# Fitting a nanobody to a GFA family protein

How can a binder satisfy hydroxyl groups, aromatic rings and charges that sit side by side? This site on a GFA family protein from unclassified Porticoccaceae presents all three. Covering its nonpolar surface releases water, but any polar group buried along the way needs a new hydrogen-bond partner.

Target sequence: MLGSCLCGQIKYEVACFDPEISNCHCAMCRKFHGAAFATYGKVQRQDFRWLQGQALILTYQSSITAERGFCRCCGSSLYYKFVGQDDQISIAIGTLDEEPSRSVDNSIFCSSKPLWSVCNTDIPEYQEWRNPA

Starting nanobody: QVQLVESGGGLVQAGGSLRLSCAASGSTVRVNDVGWYRQAPGKQRELVAAIHFEGYTIYADSVKGRFTISRDNAKNTVYLQMNSLKPGDTAVYYCNLQDLGSDTFPDYWGQGTQVTVSS

The two are predicted to dock like this:
């Protein structure tokens, strides 16, 4: 599966996504994407590669543990990952150029849904993260 | 209002252990990022360890293998287990919580707890 930023200068390839593609309604996802939610799929290192334009990626450390990557030329929000690890990356599914083989599995952080948003309710919803203690 | 209360600091001999606690109220540790920072006299505050709400942890290189951050959601508390302490670990240790449920993501800080490691 190929993906790219809006201007097309950054390109990547995903072999497969891990289970549990999620619509995340937390405020950071909404602000980073300018949207009611963000759809993310996790990809392991062996299933992901940059094809071109990696030098055009700017990063923003959005919390102590997480950084978010976007295109410096067009602003497309591409991913988040944990600081200091390269084992996996969470890809913004809206940047795919091809359809993934699976649909969204759930919605998370639904307690942070904005009141103006209208949501599909036929998938599992979690008030916050799906693995509570 | 979010409050963070650190405890567990003290004087310990080199090679000893301490466990720091950060008890949160007014927000939950389950869905927020929580970190431990330290500041020695005359130095800048530095990140020691952090835990993401998904469970991912990071550590400063100087403490890897010796310190462990953990979380008890039922007690709304984050811990820093400090083993094999060295005099260079002497500092005031601060708990930080970034409230990811707020629209502005404010940082909250505890008052700090002193850790002194004697040789």
């Amino acid at each position: 599966m190929l993906g790219s930023c809006l201007c097309g200068q950054i390109k990547y390839e995903v072999a497969c996504f891990d289970p549990e593609i999620s619509n995340c309604h937390c405020a950071m996802c909404r602000k980073f994407h300018g949207a009611a939610f963000a759809t993310y799929g996790k990809v392991q290192r062996q299933d992901f590669r940059w094809l071109q334009g990696q030098a055009l990626i700017l990063t923003y450390q959005s919390s102590i543990t997480a950084e978010r990557g976007f295109c410096r030329c067009c602003g497309s929000s591409l991913y988040y990952k944990f600081v200091g690890q390269d084992d996996q990356i969470s890809i913004a599914i809206g940047t795919l150029d091809e359809e993934p083989s699976r649909s969204v599995d759930n919605s998370i952080f639904c307690s942070s849904k904005p009141l103006w948003s209208v949501c599909n309710t036929d998938i599992p919803e979690y008030q916050e993260w799906r693995n509570p203690a | 209002q979010v409050q963070l209360v650190e405890s567990g600091g003290g004087l310990v001999q080199a090679g000893g252990s301490l466990r720091l606690s950060c008890a949160a109220s007014g927000s939950t540790v389950r869905v927020n990022d929580v970190g431990w920072y330290r500041q020695a006299p005359g130095k800048q505050r530095e990140l020691v360890a952090a835990i993401h709400f998904e469970g991912y942890t990071i550590y400063a290189d100087s403490v890897k293998g010796r310190f462990t951050i953990s979380r008890d959601n039922a007690k709304n508390t984050v811990y820093l287990q400090m083993n094999s302490l060295k005099p260079g670990d002497t500092a005031v240790y601060y708990c930080n919580l970034q409230d990811l449920g707020s629209d502005t993501f404010p940082d909250y800080w505890g008052q700090g707890t002193q850790v002194t490691v004697s040789s």

The structures are computed, and every verdict on binding is a prediction drawn from a modelled interface, with nothing measured. Residues are numbered sequentially along each chain, without an antibody numbering scheme. Mutations are always in the binder, and each variant is built from and compared with the working design, the best one so far.

## 1. H52N

H52, in CDR2, rests against target T65 and F82. How does H52N compare with the starting design?

It is predicted to do better and becomes the working design. N52 keeps both contacts and adds a hydrogen bond to T65. The compact amide probably meets the threonine at a better distance or angle than the ring allows.

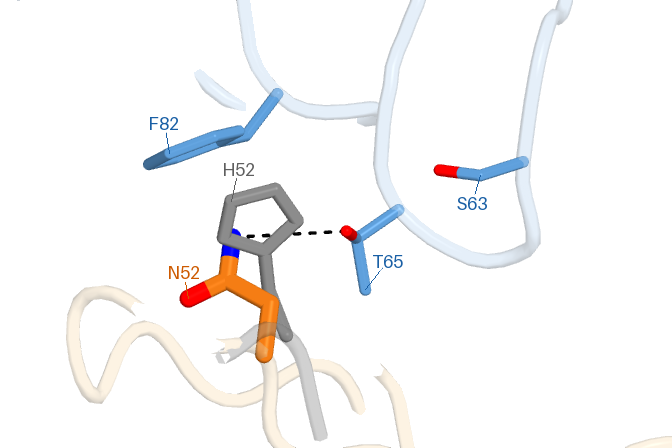
H52N beside target S63, T65 and F82, with the old side chain gray, the new one orange and target residues blue. Only one of the repeated predictions is pictured each time, with dashes for its possible hydrogen bonds; the description keeps to bonds found in a majority of the models.

## 2. F105Y

F105, in CDR3, lies on the target's helical residues A27, M28 and K31. Does F105Y reduce affinity?

No, predicted affinity seems steady, and F105 stays. Tyrosine covers the same residues, so its hydroxyl apparently adds little. Elsewhere, binder E54 gains a hydrogen bond to target Y80, while binder Q98 leaves target S63.

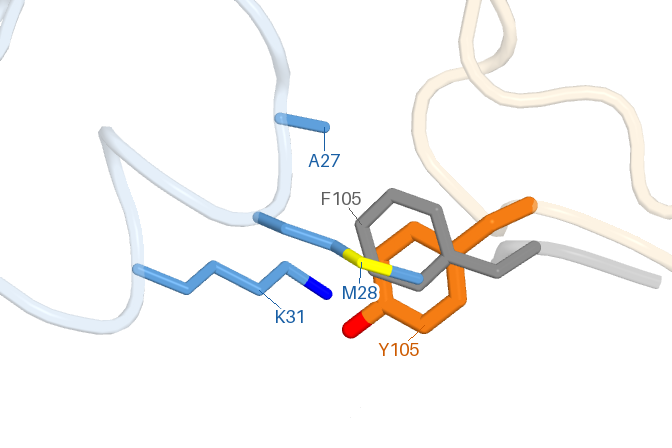
F105Y beside target A27, M28 and K31.

## 3. D103S

D103, in CDR3, forms a salt bridge with target R30. Does D103S affect binding?

It doesn't appear to in the model, so D103 remains. Serine loses the bridge and only grazes target A27 and K31. The ion pair may barely repay the cost of pulling its charges from water.

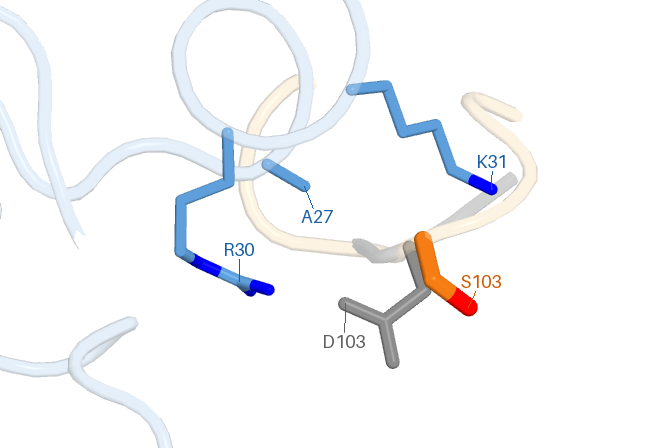
D103S near target A27, R30 and K31.

## 4. V31G+G55A+D103R

V31, in CDR1, contacts target E128; G55, in CDR2, has no steady partner; and D103 pairs with target R30. How does V31G+G55A+D103R compare with the working design?

It is predicted to match it and is not kept. G31 skims target F109 and E128, A55 finds no partner, and R103 sits near the like charge of target R30. Either these changes cost little or their effects cancel.

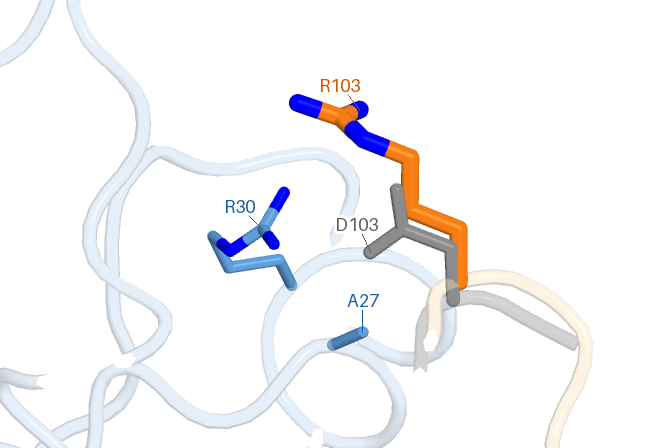
D103R near target A27 and R30.

## 5. N52V+F105M

N52 hydrogen-bonds to target T65 and touches F82, while F105 covers target A27, M28 and K31. Does N52V+F105M reduce affinity?

Yes, predicted affinity falls sharply, and the variant is dropped. No reliable pose emerges. Valine cannot replace the amide's hydrogen bond, a plausible cause, but methionine may contribute too.

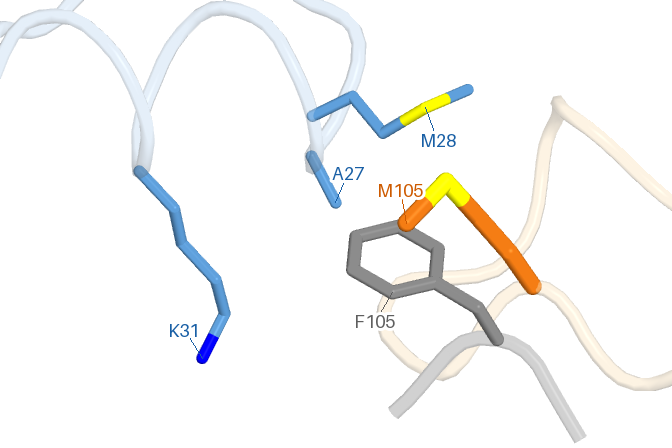
F105M with target A27, M28 and K31.

## 6. G101T

G101, in CDR3, only brushes target S112. Does G101T affect binding?

Predicted binding hardly moves, so glycine stays. T101 gains a backbone hydrogen bond with S112, and binder E54 bonds to target Y80. These bonds may simply replace equally good ones to water.

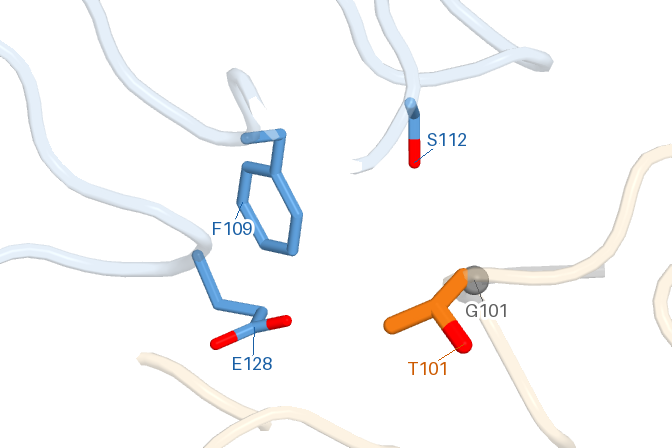
G101T near target F109, S112 and E128.

## 7. R30Q

The binder's own R30, in CDR1, grazes target W129 and N131. How does R30Q fare against the working design?

It is expected to perform about equally and is not adopted. Q30 just reaches target N131. With so little contact either way, the charge probably matters little in this pose.

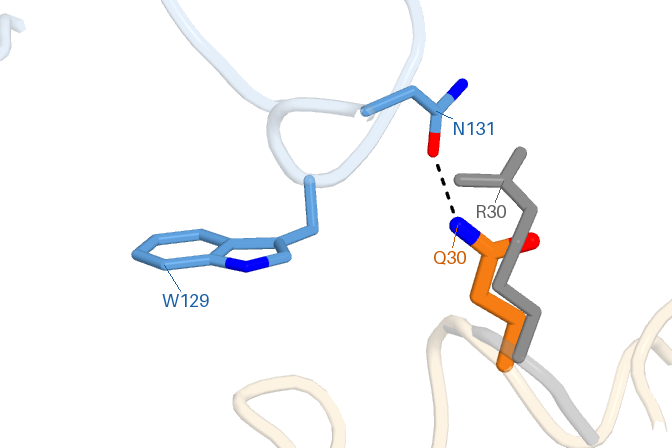
Binder R30Q near target W129 and N131.

## 8. I58V+D103Y

I58, in CDR2, nestles against target I64 and T65, and D103 bridges to target R30. Does I58V+D103Y reduce affinity?

Yes, computed affinity decreases, and neither mutation is kept. V58 scarcely reaches target T65 and V83, and Y103 only skims target A27, R30 and K31. Since D103S shows that the bridge is dispensable, lost packing at 58 is a reasonable suspect, though tyrosine could carry its own cost.

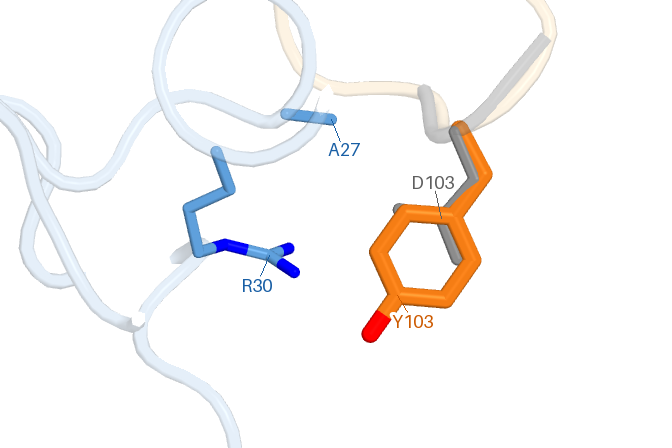
D103Y near target A27 and R30.

## 9. N52Y

N52 sits against target T65 and F82, hydrogen-bonded to the threonine. Does N52Y affect binding?

It seems to: predicted binding weakens greatly, so N52 stays. The model cannot place this variant with confidence. Tyrosine is probably too bulky here, with its hydroxyl too far out to replace the amide.

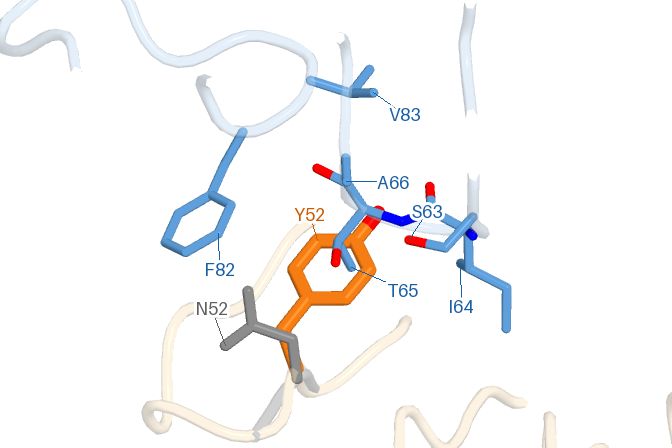
N52Y laid onto the earlier design's pose, among target S63, I64, T65, A66, F82 and V83.

## 10. N52M

Methionine offers a flexible chain where N52 meets target T65 and F82. How does N52M compare with the working design?

It is predicted to do far worse and is discarded. Again there is no dependable pose. Flexibility apparently cannot make up for extra length and a missing polar group.

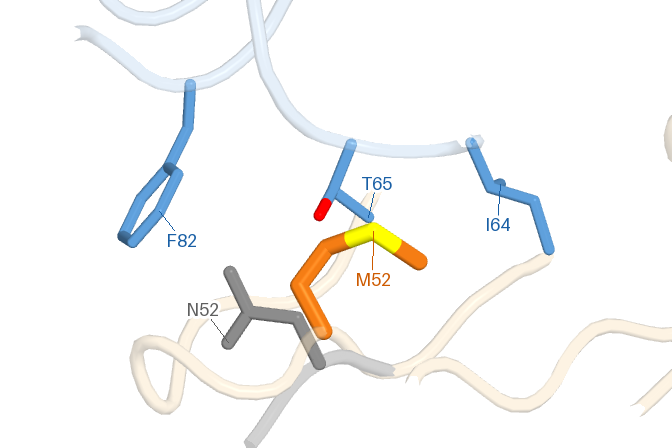
N52M laid onto the earlier design's pose, beside target I64, T65 and F82.

## 11. R30H+F53D+I58R

Binder R30 grazes target W129 and N131; F53, in CDR2, leans on target F109 and W129; and I58 contacts target I64 and T65. Does R30H+F53D+I58R reduce affinity?

Yes, predicted affinity drops, and the working design stands. H30 has no stable contact, D53 hydrogen-bonds to target W129, and R58 bonds to the target's I64 backbone while touching V83. The new polar bonds may not repay the lost nonpolar packing, but no single mutation can be blamed.

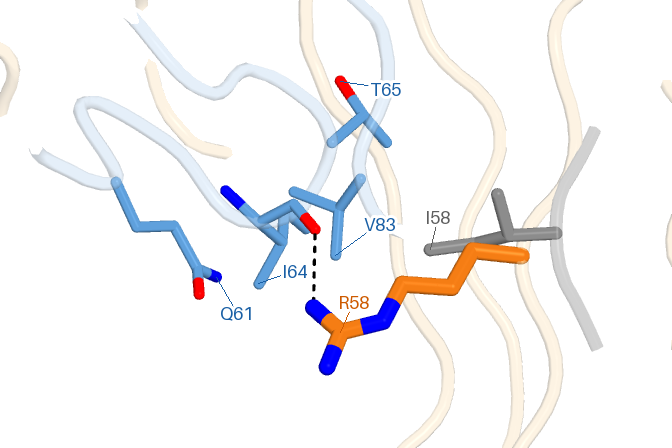
I58R near target Q61, I64, T65 and V83.

## 12. F53W

F53 lies against the target's aromatic F109 and W129. Does F53W affect binding?

It seems to: predicted binding improves, and W53 joins the working design. Tryptophan keeps both partners and reaches target F82, its broader ring probably filling this aromatic patch better. Binder R30 also gains a salt bridge to target E128, and binder D33 bonds to the backbone of target I64 and T65.

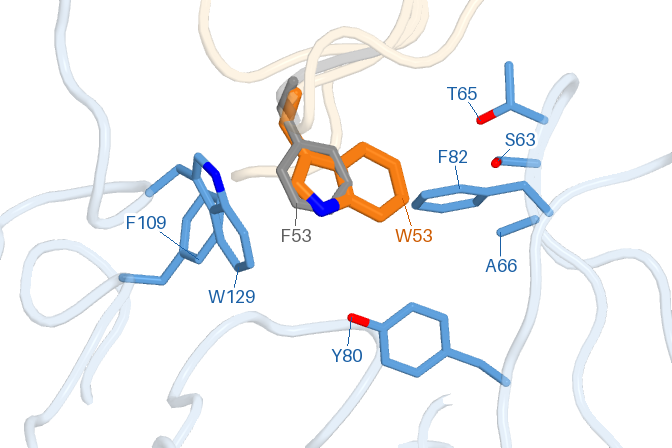
F53W among target S63, T65, A66, Y80, F82, F109 and W129.

## 13. N52D+Y56F+Q98S

N52 bonds to target T65. Y56, in CDR2, contacts target F82 and Q85 and bonds to the backbone of V83 and Q85. Q98, in CDR3, touches target S63. How does N52D+Y56F+Q98S compare with the working design?

It is predicted to fall far short and is dropped, with no trustworthy pose. Burying a charge at 52 or removing the hydroxyl at 56 could be costly, but the three effects cannot be separated.

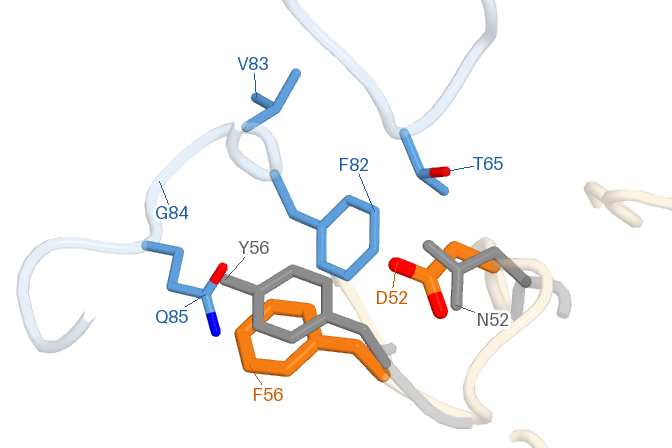
N52D+Y56F laid onto the earlier design's pose, near target T65, F82, V83, G84 and Q85.

## 14. D33T+Y56W+D103W

D33, in CDR1, hydrogen-bonds along the target's S63–T65 loop, Y56 holds the backbone of target V83 and Q85, and D103 pairs with target R30. Does D33T+Y56W+D103W reduce affinity?

Yes, modelled affinity falls steeply, and none is kept. T33 barely reaches the loop, W56 keeps the V83 bond but loses that to Q85, and W103 rests on target R30 and P114. Binder R30 also loses its bridge to target E128. The dismantled polar network is a likely cause, though no mutation is isolated.

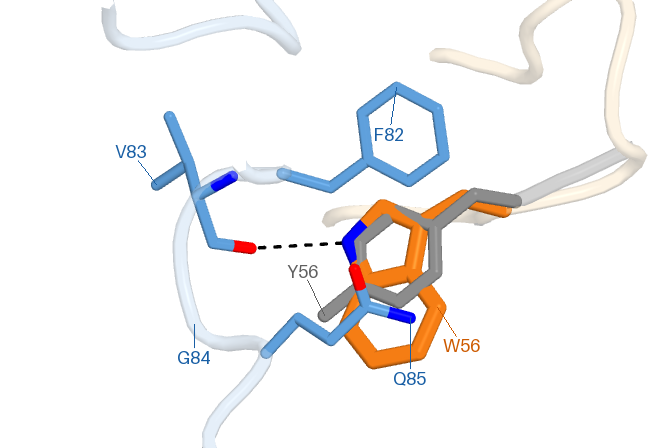
Y56W beside target F82, V83, G84 and Q85.

## 15. V31G+Q98N+G101A

V31 contacts target E128, Q98 contacts target S63, and G101 brushes target S112. Does V31G+Q98N+G101A affect binding?

It seems to: predicted binding improves, and all three are carried forward. Each new residue touches the target only lightly, so their own contacts don't explain the gain. Binder T28 acquires a hydrogen bond to target E128, while binder D33 loses one to the target's T65 backbone, suggesting that the loops resettle.

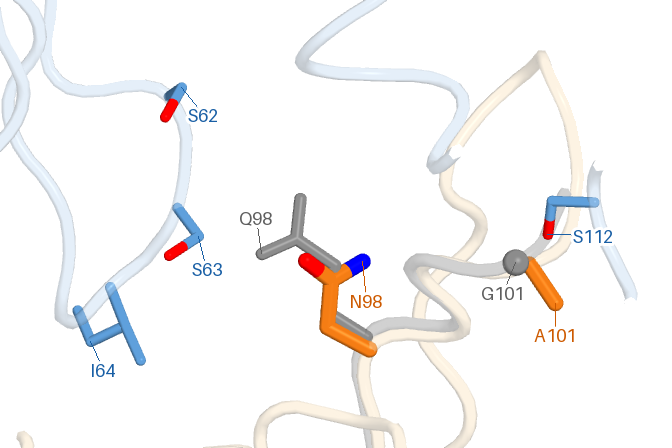
Q98N+G101A near target S62, S63, I64 and S112.

## 16. N52T

N52 still bonds to target T65 and rests against F82. How does N52T measure up to the working design?

It is predicted to do far worse, so N52 remains. Threonine touches both residues but makes no hydrogen bond to T65. Binder Y56 also loses its bonds to the target backbone, and binder T28 its bond to target E128. Being small and polar seems insufficient without the amide's reach and geometry.

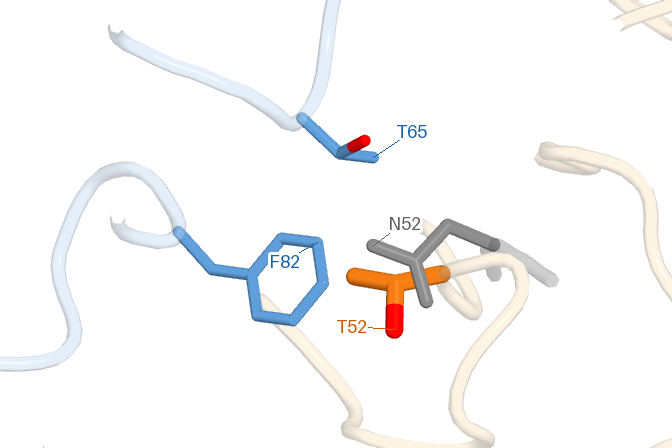
N52T beside target T65 and F82.

## 17. D103R+F105Y

D103 pairs with target R30, and F105 lies on target A27, M28 and K31. Does D103R+F105Y reduce affinity?

No, predicted affinity increases, and the pair is adopted. R103 lies against target M28 and bonds to the backbone of S62, while Y105 has no steady contact. Arginine may use space that the ring vacates. Neither mutation brings a gain in variant 2 or 4, so the benefit probably depends on their pairing or on the intervening changes.

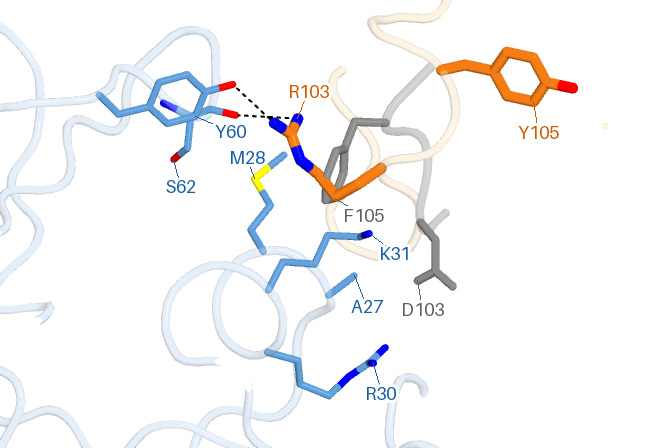
D103R+F105Y near target A27, M28, R30, K31, Y60 and S62.

## 18. W53F

W53 spans target F82, F109 and W129. Does W53F affect binding?

It seems to: predicted binding weakens greatly, and tryptophan stays. Phenylalanine touches the same residues, but binder T28 loses hold of target E128 and binder D33 loses its packing against target S63. The larger ring probably fits more fully and helps position neighbouring loops.

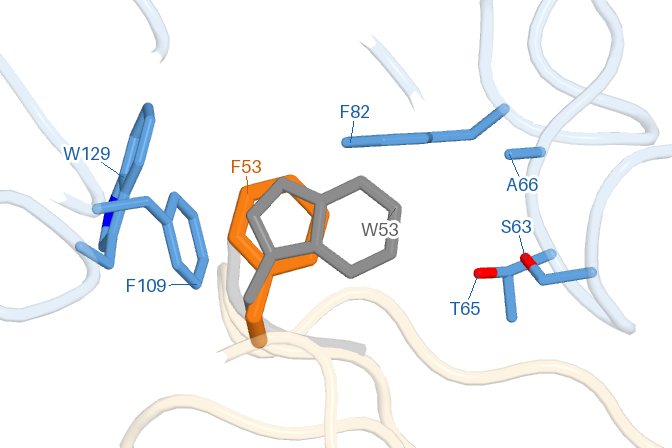
W53F among target S63, T65, A66, F82, F109 and W129.

## What this target wants

The best design is variant 17, which carries V31G+H52N+F53W+Q98N+G101A+D103R+F105Y and is predicted to bind far better than the start.

Final sequence: QVQLVESGGGLVQAGGSLRLSCAASGSTVRGNDVGWYRQAPGKQRELVAAINWEGYTIYADSVKGRFTISRDNAKNTVYLQMNSLKPGDTAVYYCNLNDLASRTYPDYWGQGTQVTVSS

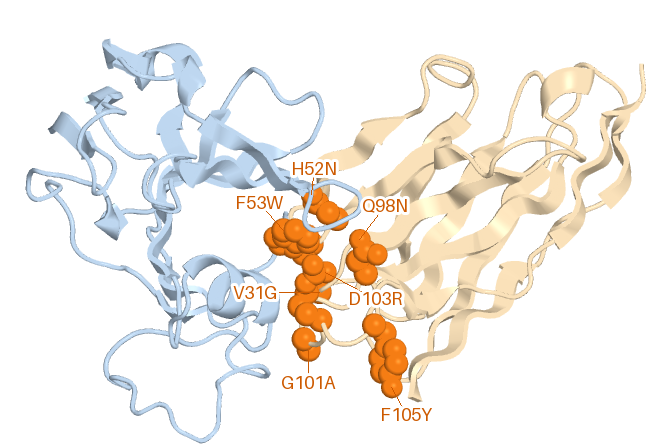
The final complex, with the target pale blue, the binder pale orange and side chains that differ from the start as orange spheres.

The predictions favor, most clearly, two neighbouring CDR2 residues: a compact neutral amide, N52, bonded to target T65, and a broad aromatic, W53, against target F82, F109 and W129.

They also appear to favor binder D33 for hydrogen bonds to the target's S63–T65 loop, Y56 for the backbone of target V83 and Q85, and nonpolar I58 beside target T65, although that evidence comes from combined mutations. In the final model, binder T28 and R30 engage target E128, binder E54 pairs with target K42, and binder L100 and R103 cover target M28.

Binder positions 30, 101, 103 and 105 tolerate the single mutations tried, making them reasonable places to explore combinations. The predictions argue against bulky, nonpolar or β-branched residues at 52, a smaller ring at 53, and combinations that strip hydrogen-bond partners from the target's loops.